The target is an FeS cluster biogenesis domain-containing protein from Bacillaceae.

Target sequence: MDVRIKHAAAQELKKYEYNENEGVRIEAVFVGSCSIYAEHYLKIDEEHEDDDCFGIEGIPVLVSKESQKHLHNRITLDFNSTMGFKLSSDEEVYRYNLKLERV

Starting binder: SYRFQRFLELLERFRRGQIGPEEFRREVRRFIEEFRRDPPSGEEKREFAEVAQEYANQFPQIRRSLHELMEFLWN

Folding the sequences together gives this model.
Amino acid sequence: MDVRIKHAAAQELKKYEYNENEGVRIEAVFVGSCSIYAEHYLKIDEEHEDDDCFGIEGIPVLVSKESQKHLHNRITLDFNSTMGFKLSSDEEVYRYNLKLERV
Amino acid sequence: SYRFQRFLELLERFRRGQIGPEEFRREVRRFIEEFRRDPPSGEEKREFAEVAQEYANQFPQIRRSLHELMEFLWN
């Protein structure tokens, strides 16, 4: 999996405090047997066994192997102070107005 | 703003079943054209984007149209 973080997103992520073993989790959750899409979240969380960890602009980024099943191979995180975080792939935008939440 | 109130009314008309996804898409594109002629302030962008994201989450039939609007506002 290829994770890209645009400069504006990296700057915004650096405004938060991270404990040891914490990173920014990009999560995709498949929604039930009737769902045709996944739900998406952005979280400060500790690394788990099933995570792949990416070091991007000094930020540890966590994506579980389960979440990766519901994401394209290349994903991009961007930020706009007016519009919030945006998560996308080359094929589609998954979500606008994502908020970074602490778990 | 007056434009934001018109947008809320458009969303309510869709929610109540008064217009379908095709008409909703055409109305959203009219907002985009209006924004090209009279650019939105940062505050107006935030108002539209927040509500547009809420409706996009709830109503798959208009999600693509609302994403088109939000992508326009992003740029």
């Amino acid at each position: 999996m290829d994770v890209r973080i645009k400069h504006a997103a990296a700057q915004e992520l650096k405004k938060y405090e991270y404990n040891e073993n914490e990173g920014v989790r990009i999560e995709a959750v498949f929604v039930g047997s009737c769902s045709i899409y996944a739900e998406h979240y952005l979280k400060i969380d500790e690394e788990h066994e099933d995570d792949d960890c990416f070091g991007i602009e000094g930020i540890p980024v966590l994506v579980s192997k389960e979440s990766q099943k519901h994401l394209h191979n290349r994903i991009t995180l961007d930020f706009n102070s007016t519009m919030g975080f945006k998560l996308s792939s080359d094929e589609e935008v998954y979500r606008y107005n994502l908020k970074l939440e602490r778990v | 703003s007056y434009r934001f109130q018109r947008f809320l009314e458009l969303l309510e008309r869709f929610r109540r079943g008064q217009i379908g996804p095709e008409e909703f898409r055409r109305e959203v594109r009219r907002f985009i054209e209006e924004f090209r002629r009279d650019p939105p302030s940062g505050e107006e962008k935030r108002e539209f984007a927040e509500v547009a994201q809420e409706y996009a989450n709830q109503f798959p039939q208009i999600r693509r149209s609302l994403h088109e609007l939000m992508e326009f506002l992003w740029n």

All structures and effects on binding described here are computed predictions, not laboratory measurements.

## Mutant 1

What happens on changing the binder's Glu71 to Ile, in helix 4?

Result: Computed binding goes down sharply. Glu71 forms a salt bridge with target Lys86 and a hydrogen bond with target Tyr96. An isoleucine side chain can make neither, which may be why the mutant cannot be placed reliably on the target. The starting binder remains the parent sequence.

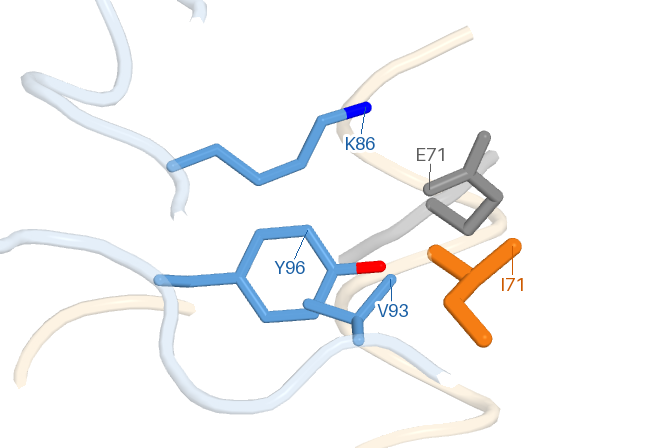
Glu71 to Ile, with the old side chain gray, the new one orange, and target Lys86, Val93 and Tyr96 blue. These views use one predicted model apiece and draw its polar contacts as dashes; a bond that most other predictions lack is treated as absent in the text.

## Mutant 2

How does His67 to Tyr, also in helix 4, fare?

Result: It comes out ahead in the prediction and joins the parent sequence. His67 touches only target Tyr96. Tyrosine keeps the backbone hydrogen bond there, lies against target Val93, Tyr94 and Tyr96, and hydrogen-bonds to the Tyr94 backbone. Its longer, hydroxyl-tipped side chain seems to reach more of this strand.

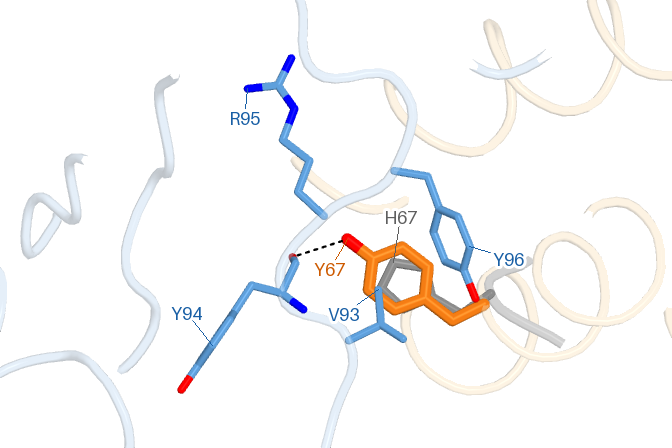
His67 to Tyr, beside target Val93, Tyr94, Arg95 and Tyr96.

## Mutant 3

What does Met70 to Leu do in the same helix?

Result: The modelled interaction gets stronger, and Leu70 is kept. Both residues rest on target Tyr96. Elsewhere, binder Trp74 gains contact with target Gly84, while binder Arg63 leaves target Tyr37. These shifts do not clearly explain the gain, though the less flexible leucine may fit more snugly.

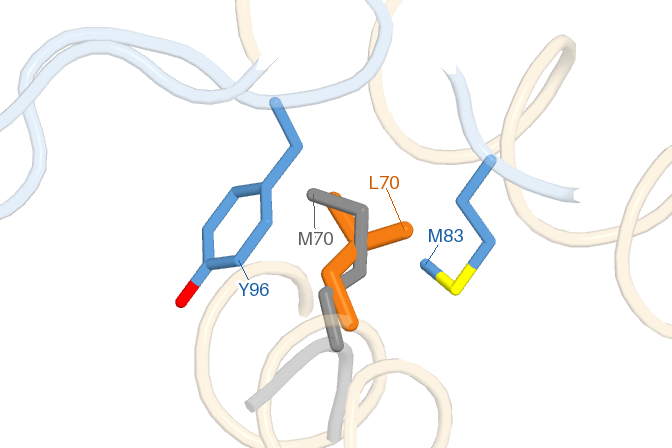
Met70 to Leu, with target Met83 and Tyr96.

## Mutant 4

What follows from Lys45 to Ile, in helix 3?

Result: Computed binding is essentially unchanged, so the parent sequence stays. Lysine only grazes target Thr82, whereas isoleucine sits against both Thr82 and Met83. Binder Trp74 loses its contact with target Gly84, so the gain and loss may cancel, or neither may matter much.

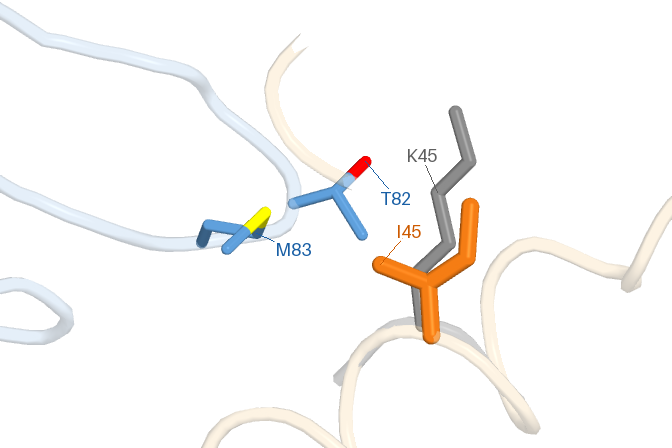
Lys45 to Ile, near target Thr82 and Met83.

## Mutant 5

What if Lys45 to Arg in helix 3 is paired with Leu73 to Lys in helix 4?

Result: The pair is far inferior by the score and is dropped. The prediction finds no dependable binding arrangement. In the parent sequence, Lys45 hardly reaches the target, while Leu73 leans on target Met83. A charge beside that nonpolar side chain is a plausible cause, but neither change is tested alone.

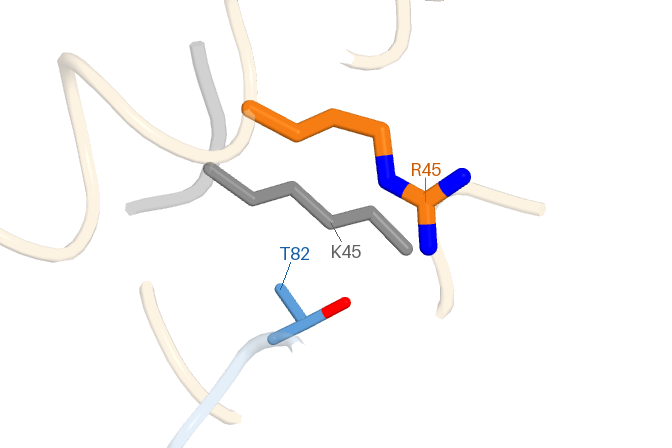
Lys45 to Arg, with target Thr82.

## Mutant 6

How do Gln53 to Tyr in helix 3 and Leu73 to Thr in helix 4 perform together?

Result: The predicted effect is strongly negative, and neither is kept. The binder's position becomes uncertain. Gln53 normally lies along target Arg95, Tyr96 and Asn97 and hydrogen-bonds to the Tyr96 backbone. A bulky ring may disrupt that fit, and threonine may cover target Met83 less well than leucine. Either or both could be responsible.

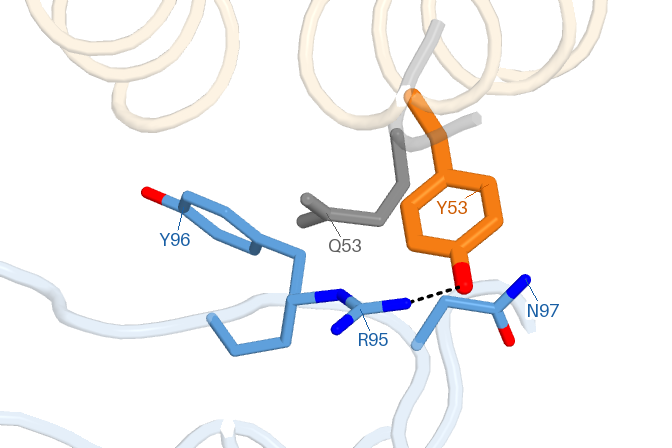
Gln53 to Tyr, beside target Arg95, Tyr96 and Asn97.

## Mutant 7

What is the effect of Ala49 to Glu, in helix 3?

Result: The mutant comes out far behind in the prediction, so Ala49 stays. Glutamate retains alanine's contact with target Met83 and also reaches target Asn97, hydrogen-bonding to its backbone. The added contacts do not explain the loss; perhaps a large, charged group is costly to accommodate here.

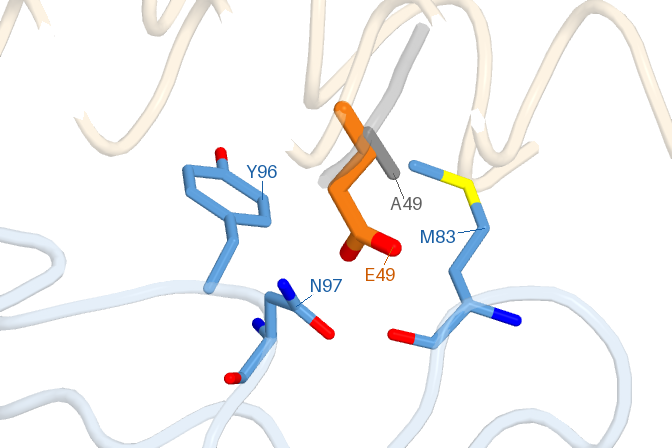
Ala49 to Glu, with target Met83, Tyr96 and Asn97.

## Mutant 8

How does Lys45 to Tyr, in helix 3, compare with the parent sequence?

Result: The modelled interaction gets much weaker, and the change is discarded. Tyrosine settles against target Thr82, which lysine only brushes, but binder Arg46 loses its own contact with Thr82. Since isoleucine is tolerated at position 45, the ring's bulk may be the difficulty.

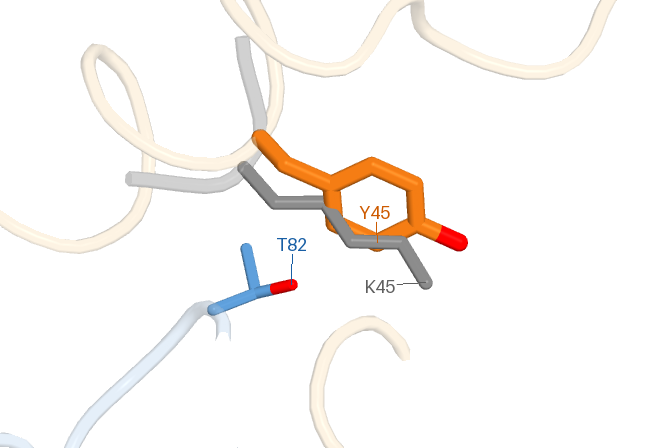
Lys45 to Tyr, next to target Thr82.

## Mutant 9

What comes of combining Glu50 to Lys and Gln53 to Ser, both in helix 3?

Result: Computed binding goes down, and the parent sequence stands. Position 50 scarcely meets target Asn97 with either residue. Ser53 still touches target Tyr96 but loses glutamine's hydrogen bond to that backbone and its contacts with Arg95 and Asn97. Binder Tyr67 also stops resting on target Tyr94. Serine is probably too short, although the charge reversal at position 50 may contribute.

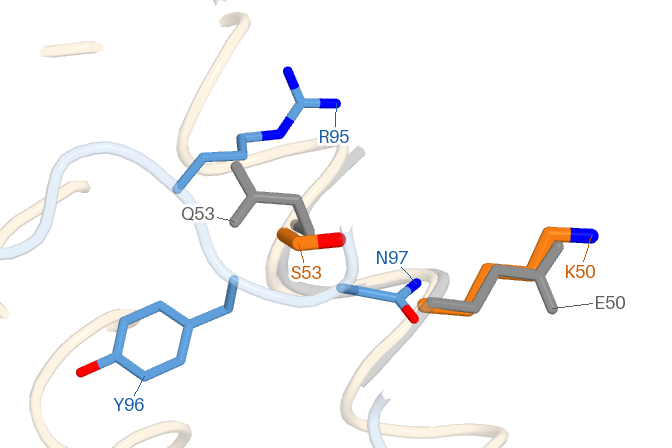
Gln53 to Ser and Glu50 to Lys, with target Arg95, Tyr96 and Asn97.

## Mutant 10

What about Ala49 to Asn in helix 3 with Trp74 to Thr in helix 4?

Result: This mutant is far inferior by the score and is set aside. No reliable complex emerges. In the parent sequence, Trp74 spans target Asp78, Phe79, Asn80, Met83, Gly84 and Lys86, a surface threonine is unlikely to cover. Asparagine may also crowd target Met83 where alanine fits, so the loss cannot be assigned to one change.

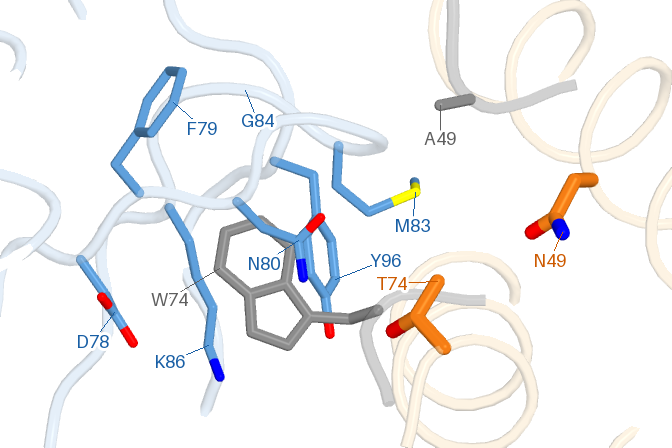
Trp74 to Thr and Ala49 to Asn, with target residues including Asp78, Phe79, Asn80, Met83 and Lys86.

## Mutant 11

What does Glu71 to Ser do in helix 4?

Result: The predicted effect is large and negative, so Glu71 remains. Serine loses the salt bridge to target Lys86 and the hydrogen bond to target Tyr96, which it now only skims. Binder Trp74 trades contact with target Gly84 for Tyr96. Together with the isoleucine mutant, this suggests that the position needs glutamate's reach and charge.

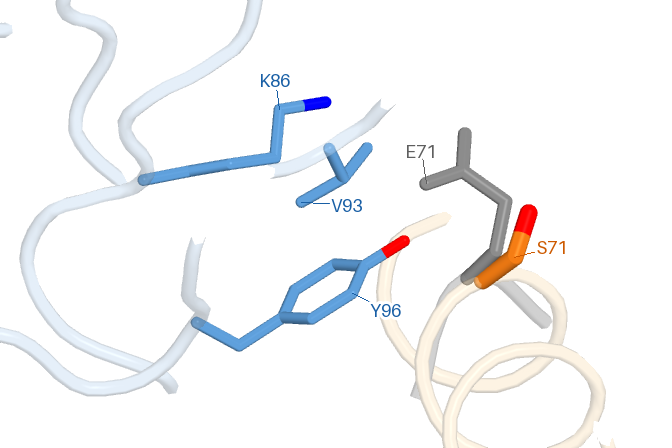
Glu71 to Ser, near target Lys86, Val93 and Tyr96.

## Mutant 12

How does Ala49 to Lys, in helix 3, turn out?

Result: Computed binding goes down steeply, and alanine is retained. Lysine keeps the contact with target Met83 and hydrogen-bonds to target Asn97 and the Thr82 backbone. Binder Glu50 even gains a hydrogen bond to target Asn97 and a salt bridge to target Lys99. Again, the contacts do not account for the outcome. Long side chains of either charge fare badly, suggesting a preference for something small and nonpolar.

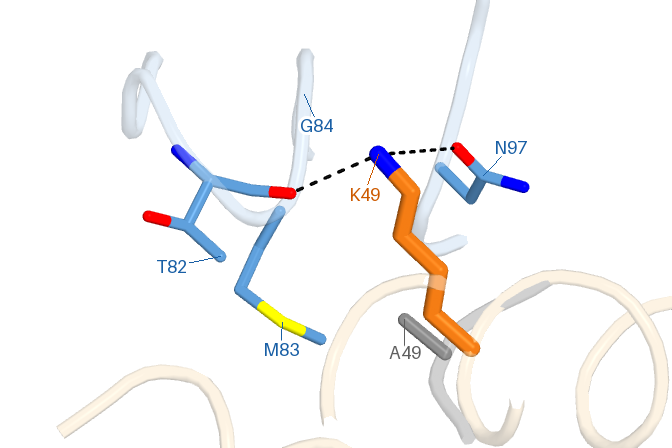
Ala49 to Lys, with target Thr82, Met83, Gly84 and Asn97.

## Mutant 13

What happens with Leu70 to Ser, in helix 4?

Result: The modelled interaction gets far weaker, so Leu70 stays. Serine still touches target Tyr96, while binder Trp74 loses target Gly84. That same loss accompanies the neutral Lys45 to Ile change, so the likelier cause is that small, polar serine offers the target's ring too little nonpolar surface.

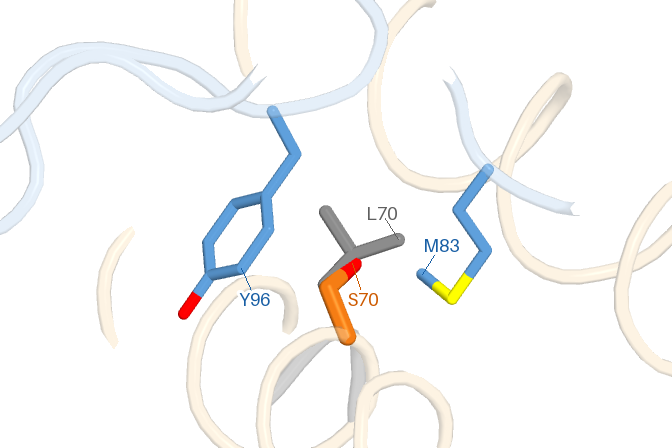
Leu70 to Ser, beside target Met83 and Tyr96.

## Mutant 14

How do Gly42 to Glu and Asn57 to Asp, both in helix 3, fare together?

Result: The mutant is superior by the score and becomes the parent sequence. Gly42 hardly meets target Thr82, but Glu42 hydrogen-bonds to it. Asn57 only brushes target Tyr37 and Arg95, whereas negatively charged Asp57 forms a salt bridge with Arg95. Binder Glu71 gains a backbone hydrogen bond to target Tyr96, and binder Trp74 loses one to target Asn80. Both new side chains plausibly help, but their shares cannot be separated.

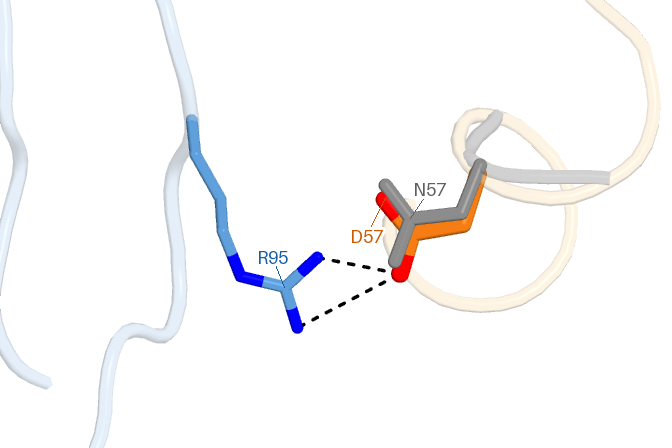
Asn57 to Asp, with target Arg95.

## Mutant 15

What follows from Asp57 to Met in helix 3 plus Leu70 to Phe in helix 4?

Result: The pair comes out far behind in the prediction and is not kept. Methionine touches target Arg95 but cannot form the salt bridge. Phenylalanine contacts target Met83 and Tyr96, as leucine now does, yet binder Gln53 loses its hold on target Arg95 and Tyr96, including the hydrogen bond. The missing charge, crowding by the ring, or both may be responsible.

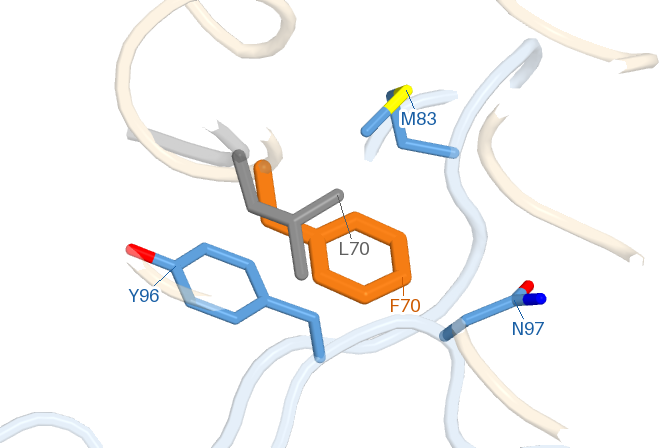
Leu70 to Phe, near target Met83, Tyr96 and Asn97.

## Mutant 16

What is the effect of Gln53 to Leu in helix 3 with Trp74 to Asn in helix 4?

Result: Computed binding goes down greatly, leaving the parent sequence in place. The mutant has no trustworthy placement on the target. Leucine cannot reproduce glutamine's hydrogen bond to the target Tyr96 backbone, and asparagine lacks the broad ring that tryptophan lays against target Phe79, Met83 and their neighbours. Either loss could explain the result.

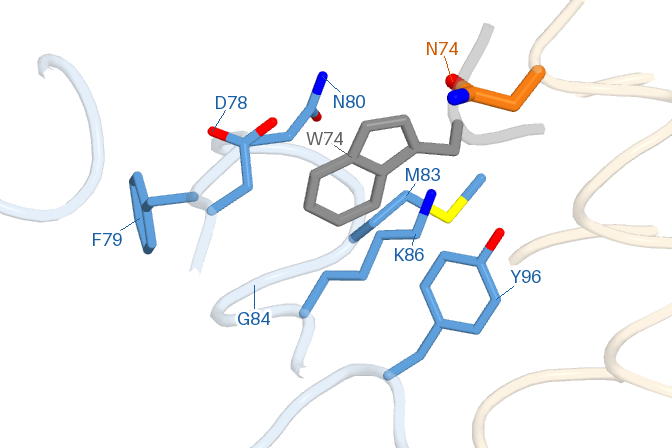
Trp74 to Asn, with target residues including Asp78, Phe79, Asn80, Met83 and Lys86.

## What the predictions favor

The best design carries Gly42 to Glu, Asn57 to Asp, His67 to Tyr and Met70 to Leu. It comes out far ahead of the starting binder in the prediction, with a confidently modelled interface.

Final binder: SYRFQRFLELLERFRRGQIGPEEFRREVRRFIEEFRRDPPSEEEKREFAEVAQEYADQFPQIRRSLYELLEFLWN

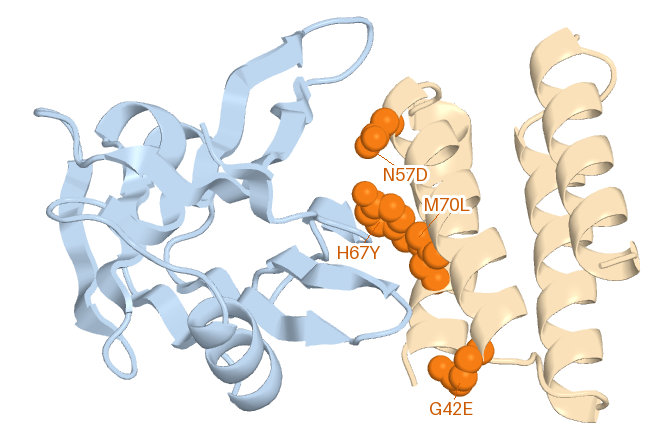
The whole final complex, with the target pale blue, the binder pale orange and the changed side chains as orange spheres.

The predictions favor a binder whose helices 3 and 4 gather around target Met83 and Tyr96. On helix 4, the clearest preferences are tyrosine at 67 along target Val93, Tyr94 and Tyr96, a medium-sized nonpolar leucine at 70, and glutamate at 71 to reach target Lys86 and Tyr96. Binder Leu73 and Trp74 supply nonpolar cover around target Met83, though the evidence for both comes from paired changes.

On helix 3, the predictions favor a small alanine at 49. Paired changes also support glutamine at 53 for the target Tyr96 backbone, aspartate at 57 for target Arg95, and glutamate at 42 for target Thr82.

The predictions argue against long charged residues at binder position 49, tyrosine at 45, serine at 70 and removing the acid at 71. Extra contacts alone do not ensure stronger computed binding: size and chemistry apparently have to suit each position.